Designing a minibinder against an MmyB-like ligand binding domain

A tyrosine on an exposed strand sat in the middle of the site, offering both its backbone and its ring to a partner. It belonged to the target, an MmyB-like transcription regulator ligand binding domain-containing protein. All structures and outcomes described here were predicted by computer, and none was tested experimentally.

Target sequence: MSDDERAYAFALSGYGVPLESPDESVTDGLRQLVEAMQPIPAYVRNTRFDILAWNPAIAELFVDYSQLAPHERNTLRLMFLYPPYRTLILNWEEMTRGLLAGFRAAMAQAPDKAPFLALVEDIAAHSEEFRQS

Starting binder sequence: MEEEEEEETKEKLVQLIVDGKPYELVVFTRKSDGKPLKFVKVDPDESIDLDEGNPDDVIRAILRLFLEIL

Computed backbone of the complex, before any changes:
Amino acid sequence: MSDDERAYAFALSGYGVPLESPDESVTDGLRQLVEAMQPIPAYVRNTRFDILAWNPAIAELFVDYSQLAPHERNTLRLMFLYPPYRTLILNWEEMTRGLLAGFRAAMAQAPDKAPFLALVEDIAAHSEEFRQS
Amino acid sequence: MEEEEEEETKEKLVQLIVDGKPYELVVFTRKSDGKPLKFVKVDPDESIDLDEGNPDDVIRAILRLFLEIL
């Protein structure tokens, strides 16, 4: 009776748990860093690959992240669910392979895996290619 | 063949630790030589001296790393 329920209950902890946001002072500092790097395209992400700060040069290279909803500002999600990235990124397969390896490593080391699993479920619900990777 | 070395980009990853929490700075460079991508602006008066007056030791260390690629 309990093995199937344990697997299901184990998965439930990921559904409603948001990734912890940094303090505004940290976010302001990260934004200042990438703006000081102009004209070098740069952005900052956390361990789940949520995009926290970016500069105008990166927006011209890929996409203006301010035009995306906050939950869409995630590098892994963009690789699979934002079609223009497939043509903008010439080495898409190589870059995606590296991102997946880094994501798995970050999740393995995370004390709370729920935010990572929630992202996986979100992308998998919308991408057959992701489900097969 | 044509000159294709400047068309591809490569990510360069720099780990940041802020208040004990890890973040990752992602910087895009030219694949062929690892130098920073250069953007041409309509008004170029916004040039920035990356080595001067920077008050944050973390910012200076990161920028020096990427300037050494130039």

The second strand of the 70-residue binder ran alongside that tyrosine, Y43, with binder E24, V26 and F28 making backbone hydrogen bonds to target R45, Y43 and P41, respectively. Each trial was compared with the baseline, the best design up to that point. Replacements and positions always refer to the binder.

Trial 1 replaced D with K at position 33, a loop site with no steady target contact. The variant showed a large gain in predicted affinity and became the baseline. The binder shifted, its L37 forming a backbone hydrogen bond with target L88 and its E6 and P36 meeting target L90. The lysine only grazed target E60, but reversing the charge near this acid may have favored the new placement.

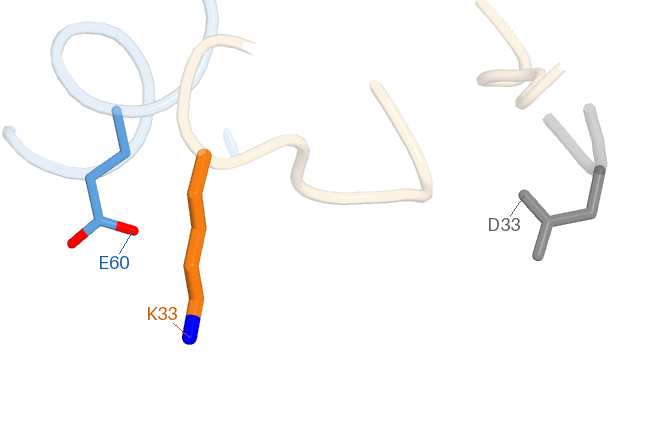
D to K at position 33 near target E60, with the old binder laid onto the new pose, the old side chain gray, the new orange and the target blue. Throughout, dashed lines are the polar contacts of just the one model drawn; a bond that most other predictions lack is treated as absent in the text.

Trial 2 combined D to E at position 19, L to V at 25, V to K at 26 and P to G at 36. The aspartate had lain near target D23, while the others touched target M37 and V44, Y43 and R45, and L90, respectively. The predicted outcome for binding was a large loss. No reliable pose emerged, perhaps because the paired strand had lost nonpolar packing.

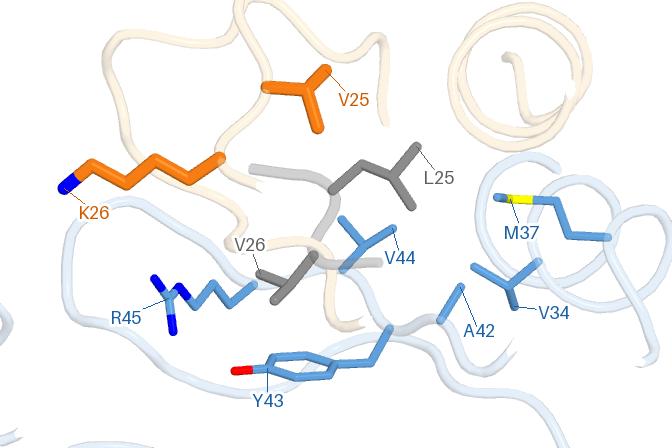
L to V at 25 and V to K at 26, laid onto the earlier pose near target M37, Y43, V44 and R45.

Trial 3 made I from L at position 13, along with S to Q at 32, K to R at 35 and P to F at 36. The first three had brushed target R45, E60 and L88, respectively, and the proline rested on target L90. The prediction was a loss of affinity. The binder moved, the phenylalanine found no steady partner, and binder L37 lost its backbone bonds to target L88 and L90, a plausible cause.

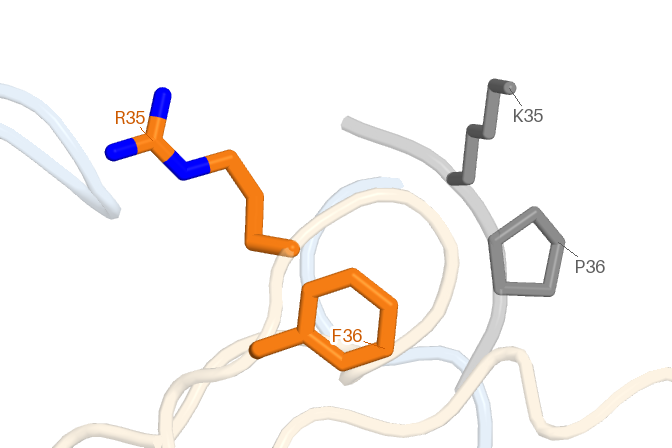
P to F at 36 and K to R at 35, with the old binder laid onto the new pose.

Trial 4 combined S to V at position 32, G to D at 34, L to V at 37 and F to G at 66. The first two had grazed target E60, the leucine bonded to target L88 and L90, and the phenylalanine lay against target M37 and I40. The model suggested that affinity ended far lower than before. The binder could not be placed reliably. Removing a large ring or adding an acid near target E60 could each have contributed.

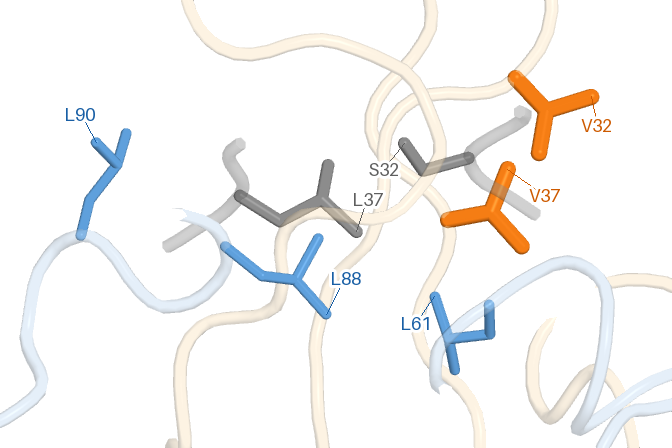
L to V at 37 and S to V at 32, laid onto the earlier pose near target L61, L88 and L90.

Trial 5 changed only L to I at position 37, whose backbone bonded to target L88 and L90. The variant roughly matched the baseline in predicted affinity and was not kept. Isoleucine preserved both bonds and touched target L88, so its branched shape apparently fitted this design.

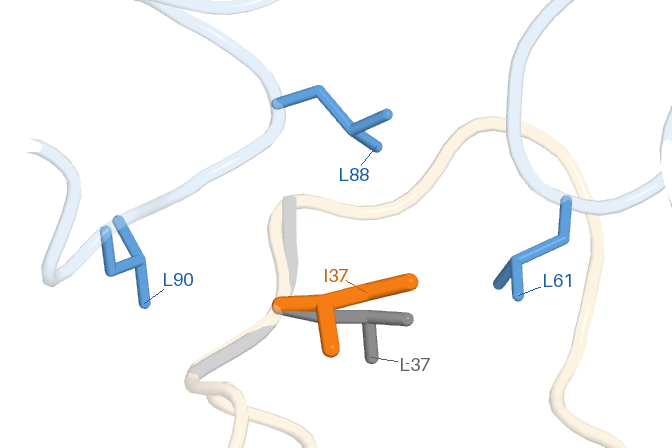
L to I at 37 beside target L61, L88 and L90.

Trial 6 combined Y to F at position 23, P to R at 36 and D to Y at 43. The old tyrosine had touched target N46 and L52, the proline target L90, and the aspartate nothing steadily. The predicted outcome for binding was an improvement, and all three replacements entered the baseline. The phenylalanine added contacts with target P22, V26, L30 and V44, the arginine stayed on target L90, and position 43 remained free. Shedding a hydroxyl probably suited this largely nonpolar patch, although no variant isolated that effect.

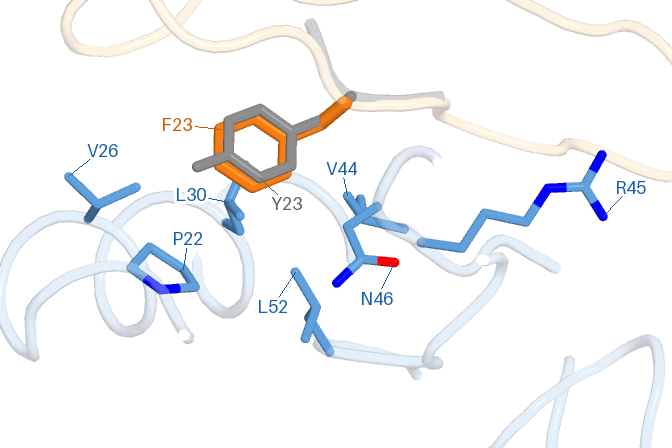
Y to F at 23 among target P22, V26, L30, V44, N46 and L52.

Trial 7 changed V to L at position 26, which bonded to the backbone of target Y43 and lay against target Y43 and R45. The prediction was essentially no change in affinity, and valine stayed. Leucine made the same contacts, suggesting room for either aliphatic side chain, though some packing elsewhere disappeared.

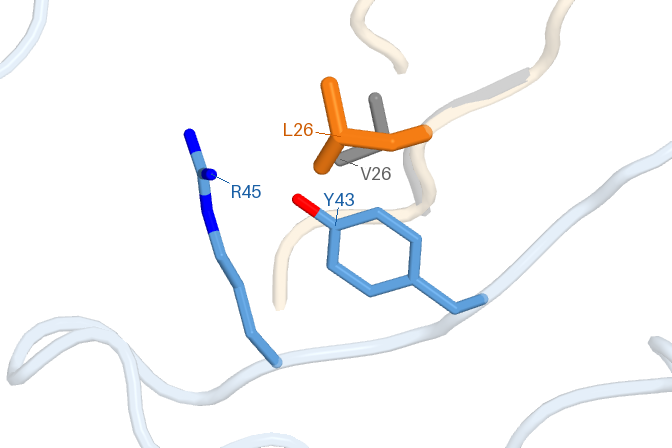
V to L at 26 beside target Y43 and R45.

Trial 8 changed F to P at position 39, which had nestled against target F62, I89 and M95 and hydrogen bonded through its backbone to target N91. The model suggested that this left affinity far lower. Proline touched only target E94. It has neither an aromatic ring nor a backbone amide hydrogen, which probably explained the lost interactions.

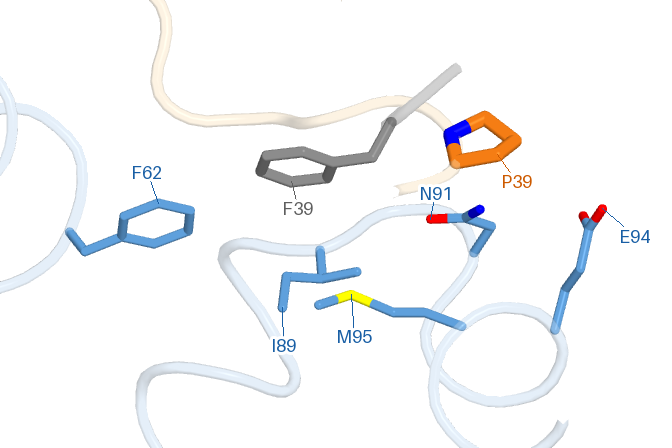
F to P at 39 near target F62, I89, N91, E94 and M95.

Trial 9 repeated L to I at position 37, where leucine now rested on target L88 besides making its backbone bonds. The variant showed a large loss of predicted affinity and had no dependable pose. The replacements from trial 6, including the adjacent arginine, may have reduced tolerance for isoleucine, but the contacts did not explain how.

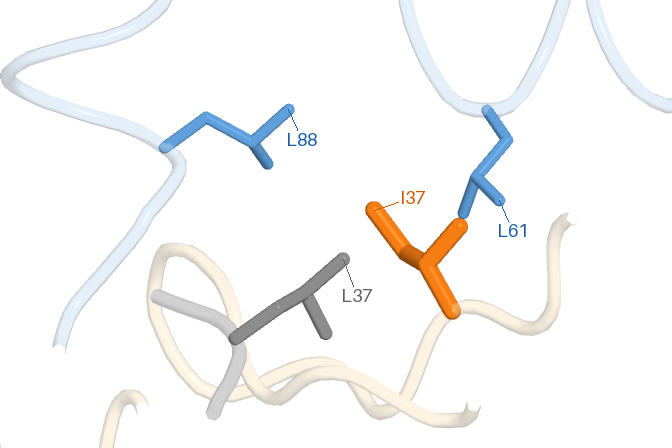
L to I at 37, laid onto the earlier pose near target L61 and L88.

Trial 10 combined V to L at position 26, K to E at 31, G to L at 53 and I to A at 69. The valine had touched target Y43 and R45, the lysine target P39 and P41, the glycine nothing steadily, and the isoleucine target I40 faintly. The predicted outcome for binding was little change, so the baseline stood. Position 26 kept its contacts and 31 lost its own, while the alanine settled on target I40 and binder I62 reached target L33. Gains and losses may have cancelled.

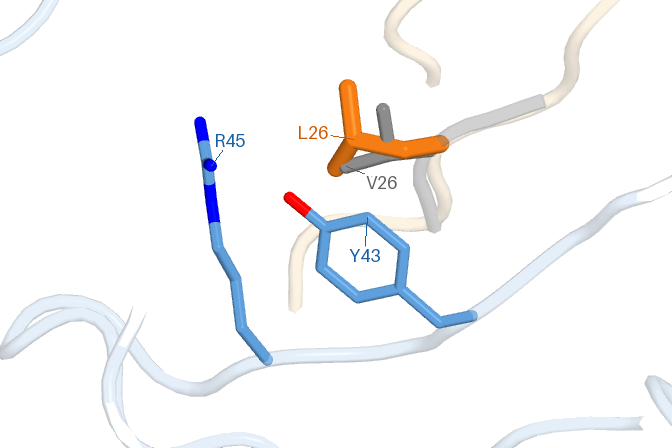
V to L at 26 with target Y43 and R45.

Trial 11 combined Q to P at position 15, K to R at 21 and F to P at 39. Only the phenylalanine had steady partners, target F62, I89, N91 and M95. The prediction was a large loss of affinity. The binder shifted, and none of the new residues held a contact. Losing the ring was probably enough, given trial 8.

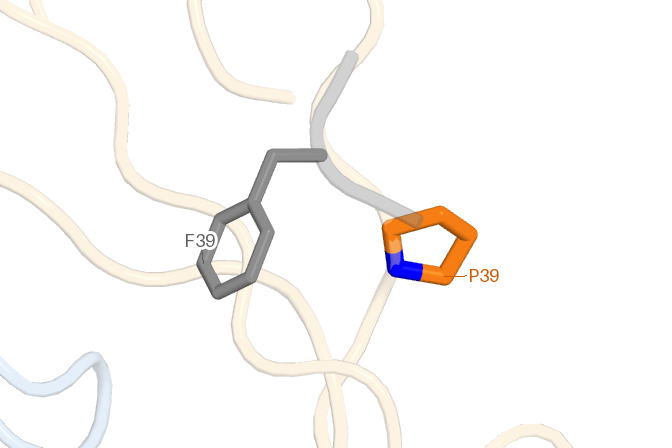
F to P at 39, with the old binder laid onto the new pose.

Trial 12 combined V to P at position 26, R to S at 30, K to E at 31 and L to I at 37. In order, these had engaged target Y43 and R45, L61, P39 and P41, and L88 and L90. The model put affinity far lower than before and found no convincing pose. Proline cannot donate a backbone hydrogen bond and may have broken the strand pairing, but the isoleucine alone had already been as damaging on this baseline.

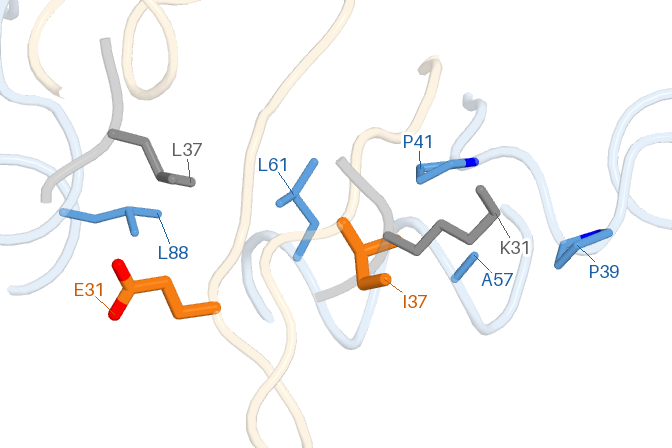
K to E at 31 and L to I at 37, laid onto the earlier pose near target P39, P41, L61 and L88.

Trial 13 combined F to H at position 28, K to L at 31 and L to I at 37. The phenylalanine had lain against target Y43, I58, L61 and F62, and the other two had the partners just described. The variant lost heavily in predicted affinity, with no reliable placement. Histidine may have been too polar for this patch, although the isoleucine again confounded the comparison.

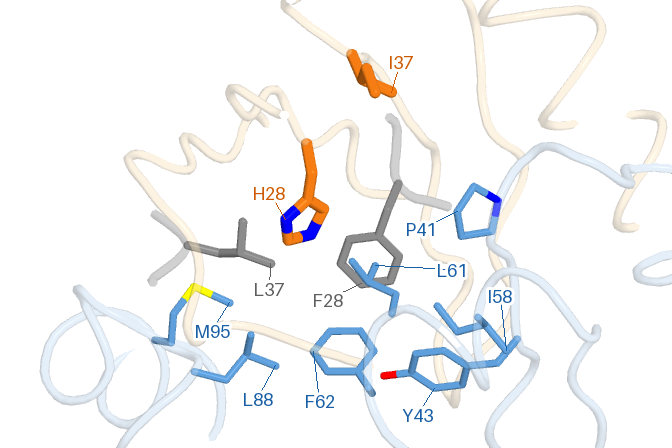
F to H at 28 and L to I at 37, laid onto the earlier pose near target Y43, I58, L61, F62 and L88.

Trial 14 combined F to Y at position 28, K to R at 38, K to P at 41 and I to V at 59. The phenylalanine had occupied that same patch, binder K38 touched target N91, and the others had no steady partners. The predicted outcome for binding was an improvement, and the variant became the baseline. Tyrosine kept the ring's contacts and added packing against target P41, arginine stayed on target N91, proline reached target M95, and valine made no steady contact. Binder E52 also gained a hydrogen bond to target T27. These additions may have outweighed packing lost at positions 18 and 23, but no single replacement could be credited.

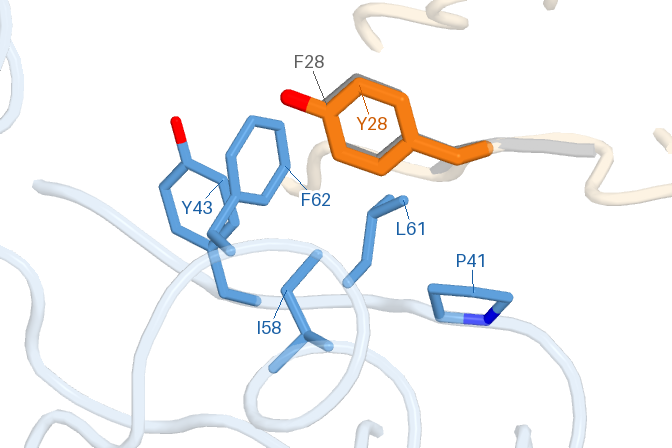
F to Y at 28 among target P41, Y43, I58, L61 and F62.

Trial 15 tested F to P at position 39 on this baseline, where phenylalanine still engaged target F62, I89, N91 and M95. The prediction was a loss of affinity. The binder shifted and proline retained only target M95, apparently too small to span the patch.

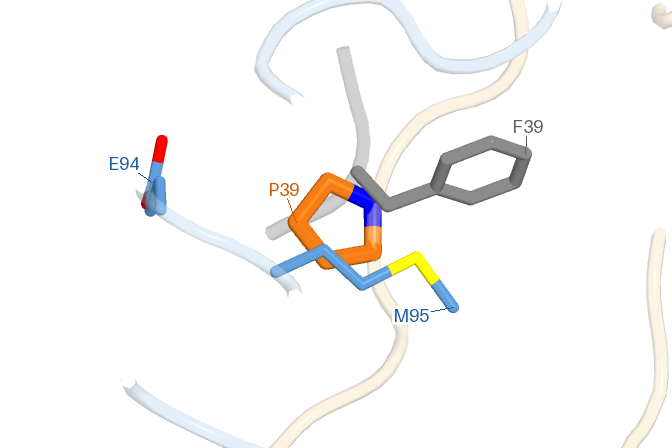
F to P at 39 near target E94 and M95, with the old binder laid onto the new pose.

Trial 16 combined V to L at position 18, K to R at 21 and F to P at 39. The first two had skimmed target L30 and P22, respectively, and the phenylalanine had its usual partners. The model suggested that affinity fell far below the baseline. Leucine pressed against target V26 and L30 and arginine against target P22, but proline met only target E94. The added packing seemingly could not make up for the ring.

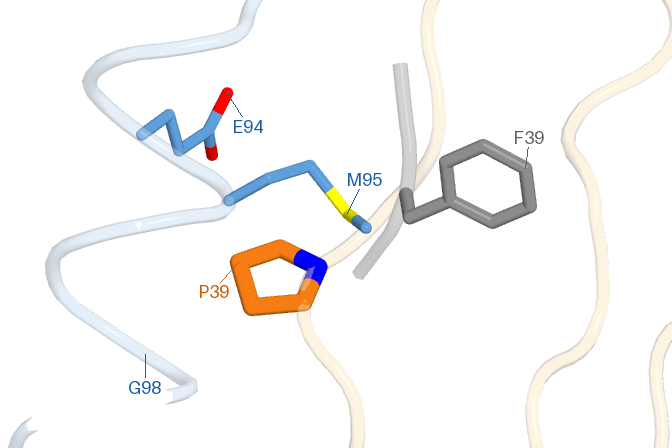
F to P at 39 near target E94, M95 and G98, with the old binder laid onto the new pose.

The best design came from trial 14 and also carried the replacements of trials 1 and 6. It had a confidently modelled interface and was predicted to bind far better than the start.

Final binder sequence: MEEEEEEETKEKLVQLIVDGKPFELVVYTRKSKGKRLRFVPVYPDESIDLDEGNPDDVVRAILRLFLEIL

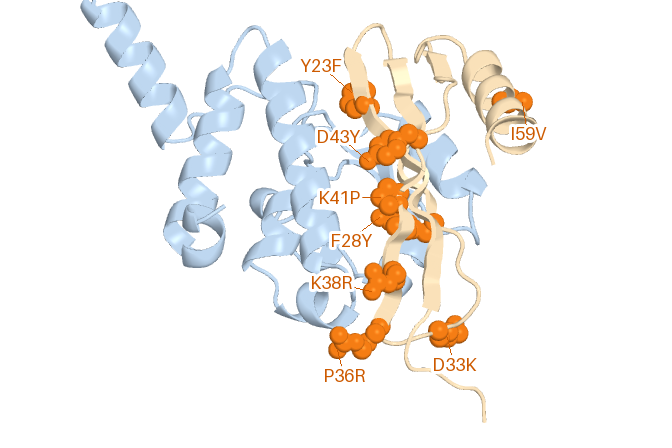
The final complex, with the target pale blue, the binder pale orange and side chains that differ from the start as orange spheres.

The predictions favored a binder that paired its backbone with two stretches of the target: positions 24, 26 and 28 with target R45, Y43 and P41, and position 37 with target L88 and L90. They favored aromatic rings on the nonpolar patches, with phenylalanine at 23, tyrosine or phenylalanine at 28 and, most clearly, phenylalanine at 39. Position 26 accepted valine or leucine, lysine was much preferred to aspartate at 33, and nonpolar helix residues such as binder F66 covered target M37 and I40. The predictions argued against proline at 39 and against isoleucine for leucine at 37, which was tolerated in one design and costly in the next. Lysine or proline at 26, histidine at 28 and glycine at 66 also appeared unfavorable, though each was tried only alongside other replacements.